# Design review: a nanobody against ribosome hibernation promoting factor

The target is ribosome hibernation promoting factor, a bacterial protein that helps hold ribosomes in an inactive state.

Target sequence: MQFQLSGQQIEVTPALRDHATAKLDRLTRLDEKLISLAIVLSVDKLRQRAEGTLGVIGATLHAEATEADMYASIDVLFDKLVNQLRKHREKVSDKHQQEAREARQYG

The site combines one face of a helix with the neighboring N-terminal strand, and the binder is a nanobody (VHH).

Starting nanobody: QVQLVESGGGLVRTGGSLRLSCAASGSIDDDYLRKWYRQAPGLQREWIATITSSGNTLYASSVEGRFTGSRENEETVYLYLNNLEPEDTAVYYCEVYNYKTGESYWGQGTQVTVSS

This is the structural model for those sequences.
Amino acid sequence: MQFQLSGQQIEVTPALRDHATAKLDRLTRLDEKLISLAIVLSVDKLRQRAEGTLGVIGATLHAEATEADMYASIDVLFDKLVNQLRKHREKVSDKHQQEAREARQYG
Amino acid sequence: QVQLVESGGGLVRTGGSLRLSCAASGSIDDDYLRKWYRQAPGLQREWIATITSSGNTLYASSVEGRFTGSRENEETVYLYLNNLEPEDTAVYYCEVYNYKTGESYWGQGTQVTVSS
């Protein structure tokens, strides 16, 4: 999976980059067919925002998190993306099972 | 504890390609990132790519689209250098970095020289 990490009016330090990059494997362990992830970090007053766009085959998943600490925002963002990816995989799996049952019904 | 060897550097013409290799020996687990850097004469060392244990990649904007990192296995990663320009002339270094402890190991570097 290709990863992009950027900051809006904030510096993406090596520590922030390494923290976010290390979390990528949580997603690829669930699905090896992931295309891309783009994360934008920003600060609004005292709030630390992390926003992510996850590209998968046939869909785009979106999540964001805002905490007092950017490392926490990144952690919560990945928790949300993992949950959305798991739900997406279940939805796709259920559709394939339904299609197989329907195919046997008509065959 | 972890030993690294970079290889695959050399002299190439502008527009050429090279494959760099970084082989690590020792105990390597999921807590380590494999990172590529380069240092041109008279400049500071520049981070250029990171490769996770699962093979996820992140690139510096200066090399994105031209350089590609990949993982062969737990020990070996590659950096493919394409469309090389004279400005890419540098010593290229590999780092094994434990993101939980901050522990870091470096190789000796491999020279890449791009001629006009």

Numbering is sequential along each chain, with no antibody scheme applied. The target helix presents acidic D18 and D25, basic R17 and R29, and a largely uncharged surface that includes T21, A22, L24 and T28. The strand adds F3 and Q4.

Every structure and every verdict on binding here comes from prediction, not measurement. Each step mutates the reference, meaning the best design so far, and is compared with it.

## 1. N56D

N56D, in CDR2, is predicted to weaken binding sharply. The original asparagine rests against target L24 and T28 and hydrogen-bonds to D25 and T28. Aspartate has a similar shape but replaces a hydrogen-bond donor with a negative charge, which probably repels target D25. The variant cannot be placed reliably, and the starting design remains the reference.

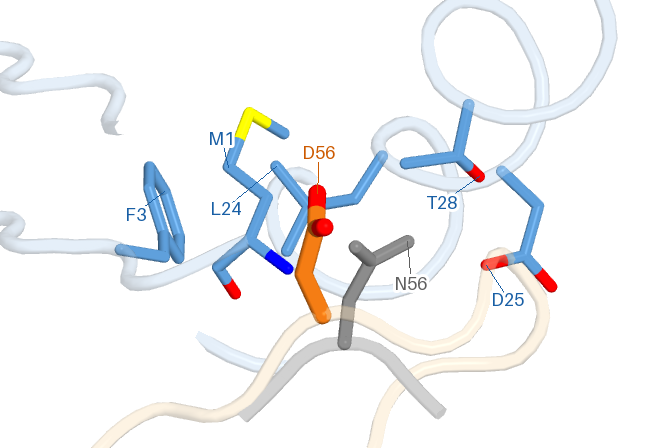
N56D is overlaid on the earlier pose near target L24, D25 and T28, with the old side chain gray, the new one orange and target residues blue. Only one of the repeated predictions is pictured each time, with dashes for its possible hydrogen bonds; a bond that most other predictions lack is treated as absent in the text.

## 2. K35R/Y99A

With K35R/Y99A, the modelled interaction gets much weaker, and the pair is dropped. In the reference, K35 of CDR1 forms a salt bridge with target D18, while Y99 of CDR3 lies against target A22. Arginine keeps the charge but has a bulkier tip, and alanine removes the ring. With no trustworthy pose, either mutation could be responsible.

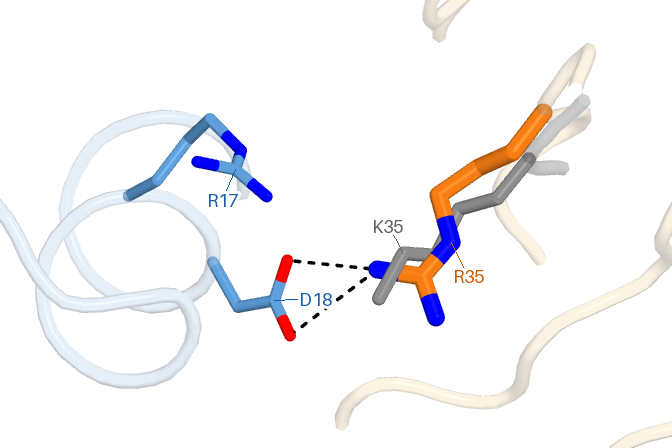
K35R is shown beside target R17 and D18.

## 3. K35N

K35N alone is predicted to be strongly deleterious. Asparagine is shorter than lysine and neutral, so it cannot reproduce the salt bridge to target D18. No convincing complex emerges, which suggests that this charge pair helps anchor the nanobody. K35 stays.

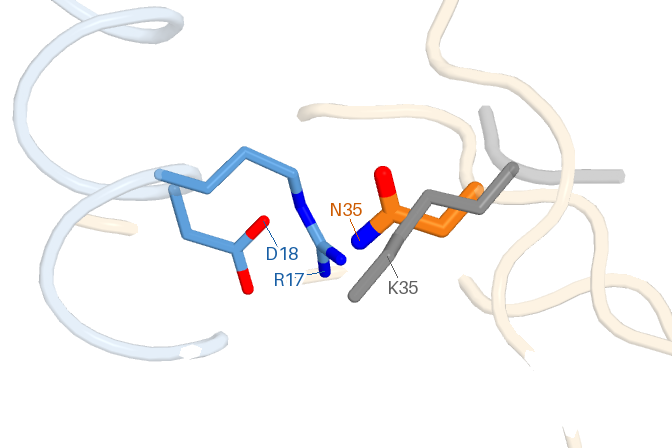
K35N appears with target R17 and D18.

## 4. N56H/L58P

The CDR2 pair N56H/L58P is predicted to destabilize the complex severely and is discarded. Histidine may not fit where asparagine bonds to target D25 and T28. Proline removes the leucine that contacts target F3 and R17, and it also constrains the backbone. Both explanations are plausible, but the variant's placement is too uncertain to test them.

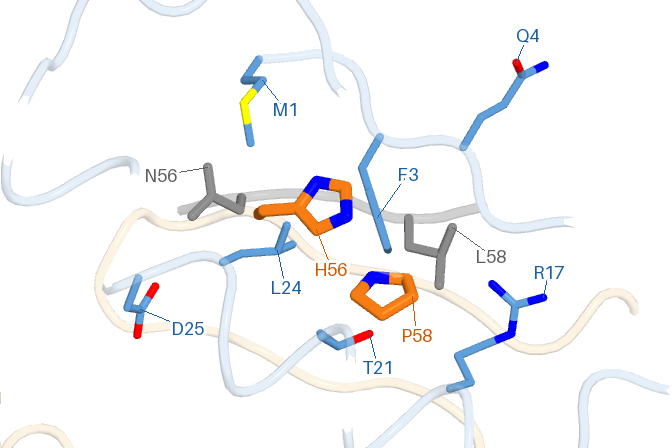
N56H/L58P is drawn with target residues including F3, R17, L24 and D25.

## 5. L58P/Y59W

L58P/Y59W is expected to reduce affinity greatly, leaving the reference unchanged. Y59 in CDR2 has no persistent contact with the target, so suspicion falls on losing the leucine against target F3 and R17. This step does not separate the two mutations, however, and it yields no dependable pose.

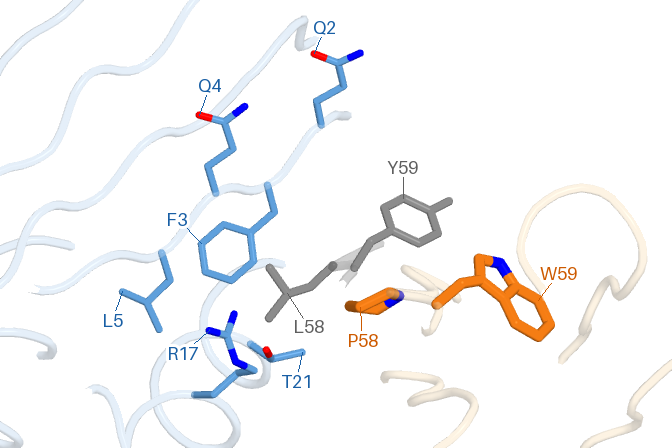
L58P/Y59W is shown near target F3, Q4, L5 and R17.

## 6. Y59W/Y99N

Y59W/Y99N is predicted to be roughly neutral and is not adopted. Binder position 59 still makes no lasting contact, and N99 touches target A22 as the tyrosine does. Elsewhere, binder T52 gains contact with target L24. The tolerance of tryptophan here points to proline as the likelier problem in step 5.

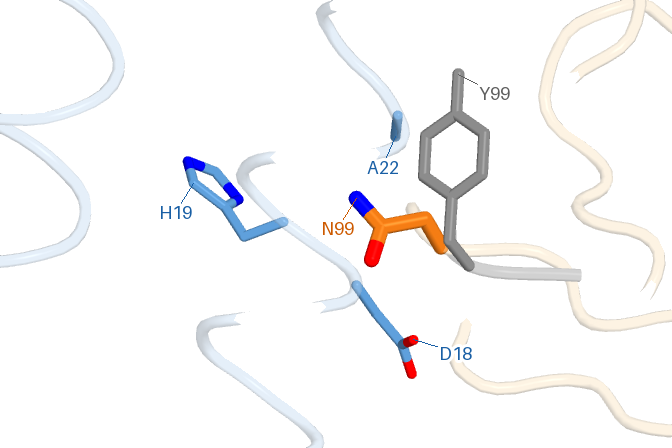
Y99N is shown with target D18, H19 and A22.

## 7. S54G/T57V

S54G/T57V, in CDR2, is predicted to strengthen binding and becomes the reference. G54 keeps the backbone hydrogen bond to target D25 but gives up serine's side-chain bond and packing there. V57 loses the backbone-to-backbone hydrogen bond that threonine makes with target F3. These losses do not explain the gain. The loop may settle more comfortably, but neither mutation can be credited alone.

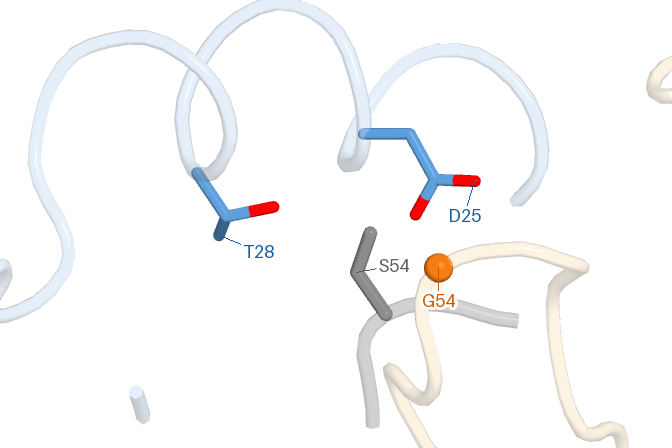
S54G appears beside target D25 and T28.

## 8. N56E/Y99K

The modelled interaction gets far weaker with N56E/Y99K, so neither mutation is kept. In the reference, binder Y99 lies against target H19 and A22, and lysine may suit that surface poorly. Glutamate at binder position 56 brings negative charge toward target D25, echoing step 1. Repulsion is a reasonable inference, though there is no reliable pose to confirm it.

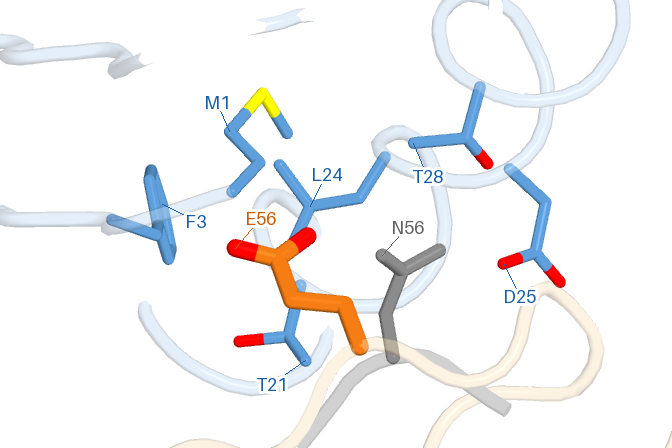
N56E is overlaid on the earlier pose near target L24, D25 and T28.

## 9. Y99N

Y99N on its own is expected to leave affinity about the same, and the reference retains tyrosine. The asparagine touches target D18 in place of H19 and A22. Together with step 6, this suggests that the aromatic ring is dispensable at this CDR3 position.

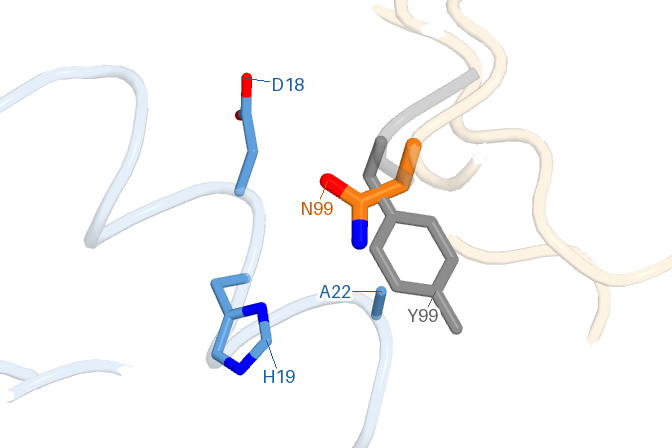
Y99N is drawn alongside target D18, H19 and A22.

## 10. S53D/N56R

S53D/N56R is predicted to weaken binding substantially and is set aside. Both original CDR2 residues hydrogen-bond to target D25. Aspartate at position 53 would put like charges together. Arginine at 56 offers a complementary charge but may be too long for the space beside target L24 and T28. The variant has no well-defined binding mode, and the two effects cannot be separated.

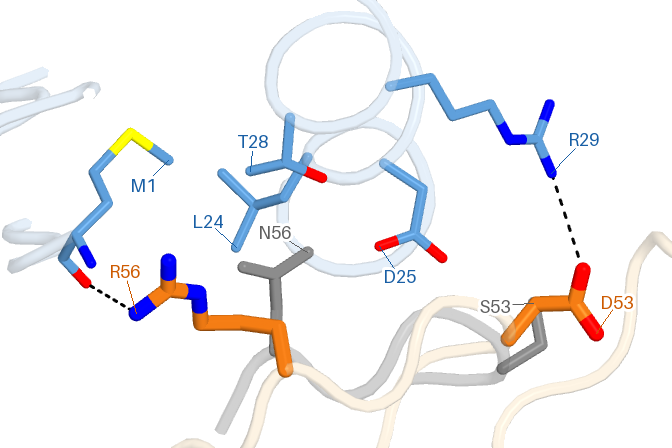
S53D/N56R is shown with target L24, D25, T28 and R29.

## 11. K35G/Y97F

A large loss of affinity is expected for K35G/Y97F, which is not carried forward. Both positions face target D18, with K35 forming the salt bridge and Y97 of CDR3 resting against it. Phenylalanine removes only a hydroxyl, whereas glycine removes the whole charged side chain. No credible pose results, and step 3 suggests that losing the lysine could be enough.

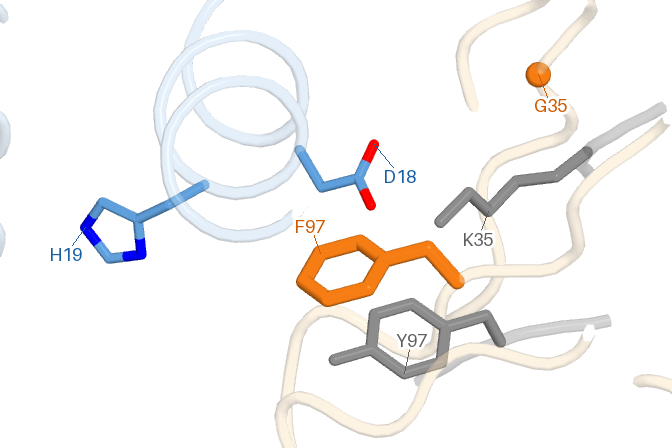
K35G/Y97F appears near target D18 and H19.

## 12. L33I/T52I

L33I/T52I is predicted to be highly deleterious, and the reference stands. L33 in CDR1 fits against target D18 and A22, while T52 in CDR2 contacts target T21 and hydrogen-bonds to D25. Isoleucine shifts the branching at the first position and removes the hydroxyl at the second. Either might spoil the fit, and the variant cannot be positioned with confidence.

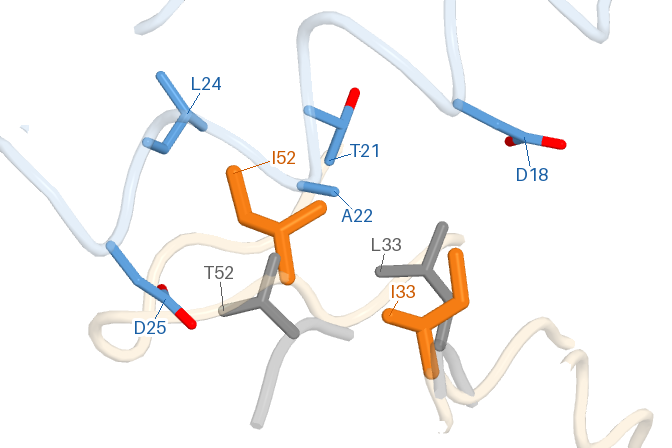
L33I/T52I is overlaid on the earlier pose beside target D18, T21, A22 and D25.

## 13. T50K

T50K, in CDR2, is predicted to destabilize the complex markedly, so threonine stays. In the reference it only grazes target D18 and T21. Lysine makes a new salt bridge to D18, but binder N56 loses contact with target L24, and binder L58 trades target R17 for T21. The long side chain appears to disturb neighboring packing at a cost that the extra charge pair does not repay.

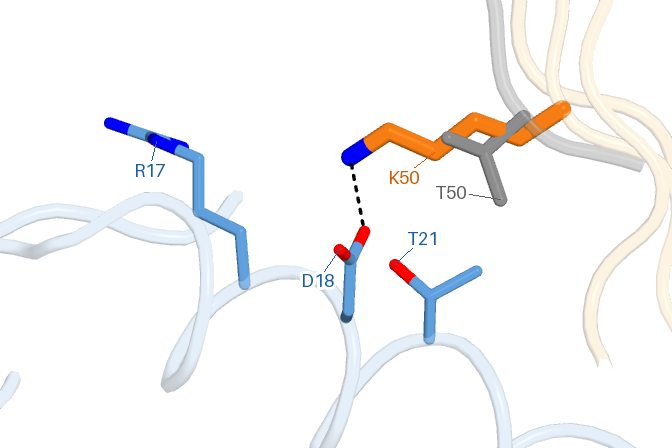
T50K is shown among target R17, D18 and T21.

## 14. Y32Q/Y97R

Y32Q/Y97R is expected to enhance affinity, and both mutations enter the reference. Position 32 in CDR1 has no consistent target contact before or after. At position 97, arginine turns simple packing against target D18 into a salt bridge. That is the most visible explanation, although a contribution from Y32Q cannot be excluded. Comparison with step 13 suggests that it matters where a positive charge comes from.

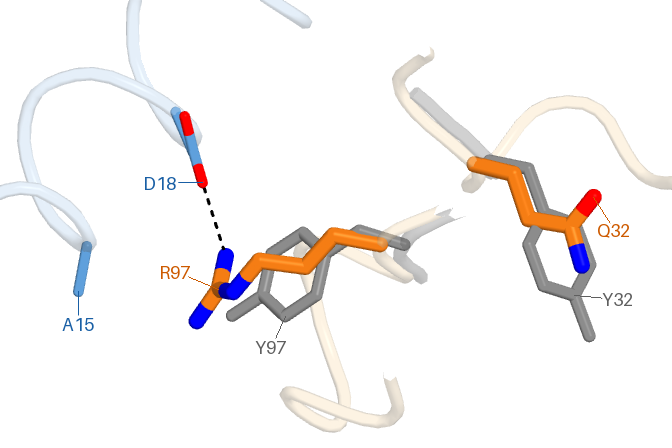
Y32Q/Y97R is drawn with target A15 and D18.

## 15. G54L

With G54L the modelled interaction gets stronger, and this variant becomes the reference. Leucine preserves the backbone hydrogen bond to target D25 and adds packing against D25 and R29, probably along their carbon segments. Binder T52 also gains packing against D25, while binder S53 now bonds to it through the backbone instead of the side chain. The gain suggests that glycine's flexibility is not essential here.

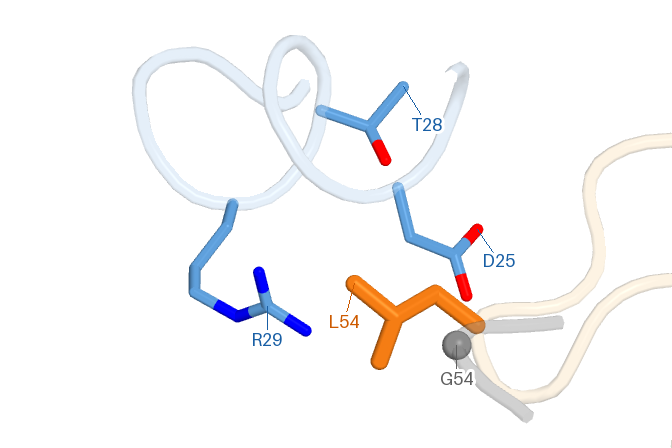
G54L appears with target D25, T28 and R29.

## 16. T50H/L58Y

T50H/L58Y is predicted to weaken binding greatly and is not kept. In the reference, binder T50 sits against target T21, and binder L58 against target F3 and R17. Both mutations introduce larger, rigid rings, so crowding is plausible. Without a dependable pose, the cause remains open.

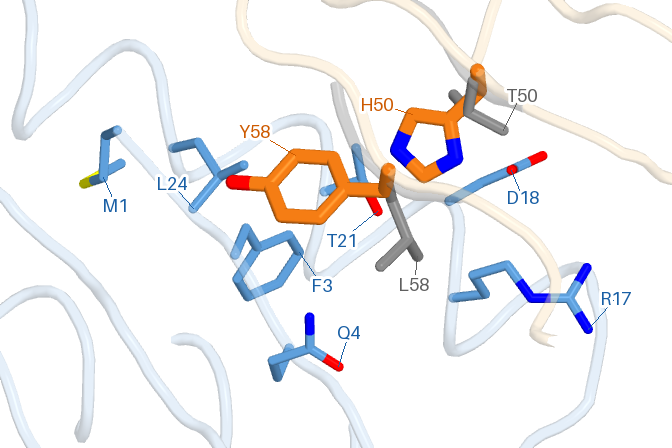
T50H/L58Y is overlaid on the earlier pose near target F3, R17, D18 and T21.

## The resulting design

The best design is the reference from step 15, which carries Y32Q/S54L/T57V/Y97R relative to the start. It is predicted to bind far more strongly than the starting nanobody, and its interface is modelled with confidence. The initial salt bridge between binder D30 and target R29 is no longer among its contacts.

Final sequence: QVQLVESGGGLVRTGGSLRLSCAASGSIDDDQLRKWYRQAPGLQREWIATITSLGNVLYASSVEGRFTGSRENEETVYLYLNNLEPEDTAVYYCEVRNYKTGESYWGQGTQVTVSS

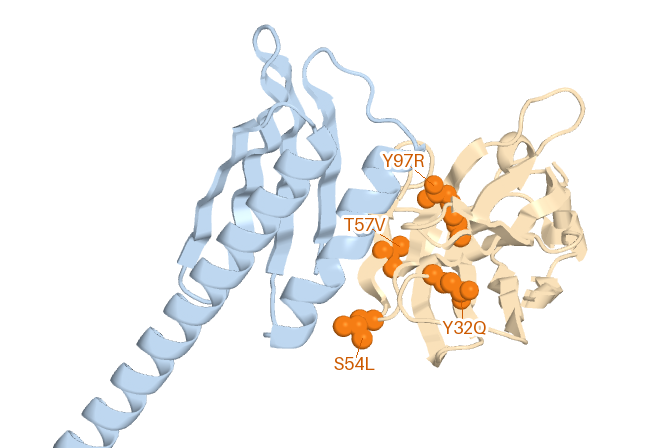
The whole final complex shows the target in pale blue and the binder in pale orange, with side chains that differ from the start as orange spheres.

## What this target wants from a binder

The predictions favor different treatment for the target's two aspartates. Target D18 suits positive partners, namely lysine at binder position 35 and, on the evidence of a paired mutation, arginine at 97. Target D25 suits neutral hydrogen-bonding groups, supplied by binder T52, N56 and the backbone at 53 and 54. Leucine at 54 adds favorable packing that extends to target R29.

Around these anchors, the favored binder keeps L33 against target D18 and A22, a compact T50 against T21, and L58 against F3 and R17. Framework residues W47 and E64 meet target R17 and Q4, respectively, but their importance is untested. Binder positions 59 and 99 appear more permissive, accepting tryptophan and asparagine, respectively.

The clearest things to avoid in the binder, each supported by a single mutation, are losing the lysine at 35, putting an acid at 56 and placing lysine at 50. Paired mutations also argue, less directly, against proline at 58, larger side chains at 56, rings at 50 and 58, and isoleucines at 33 and 52. Overall, the predictions favor adding contacts where the existing CDR2 packing can stay intact.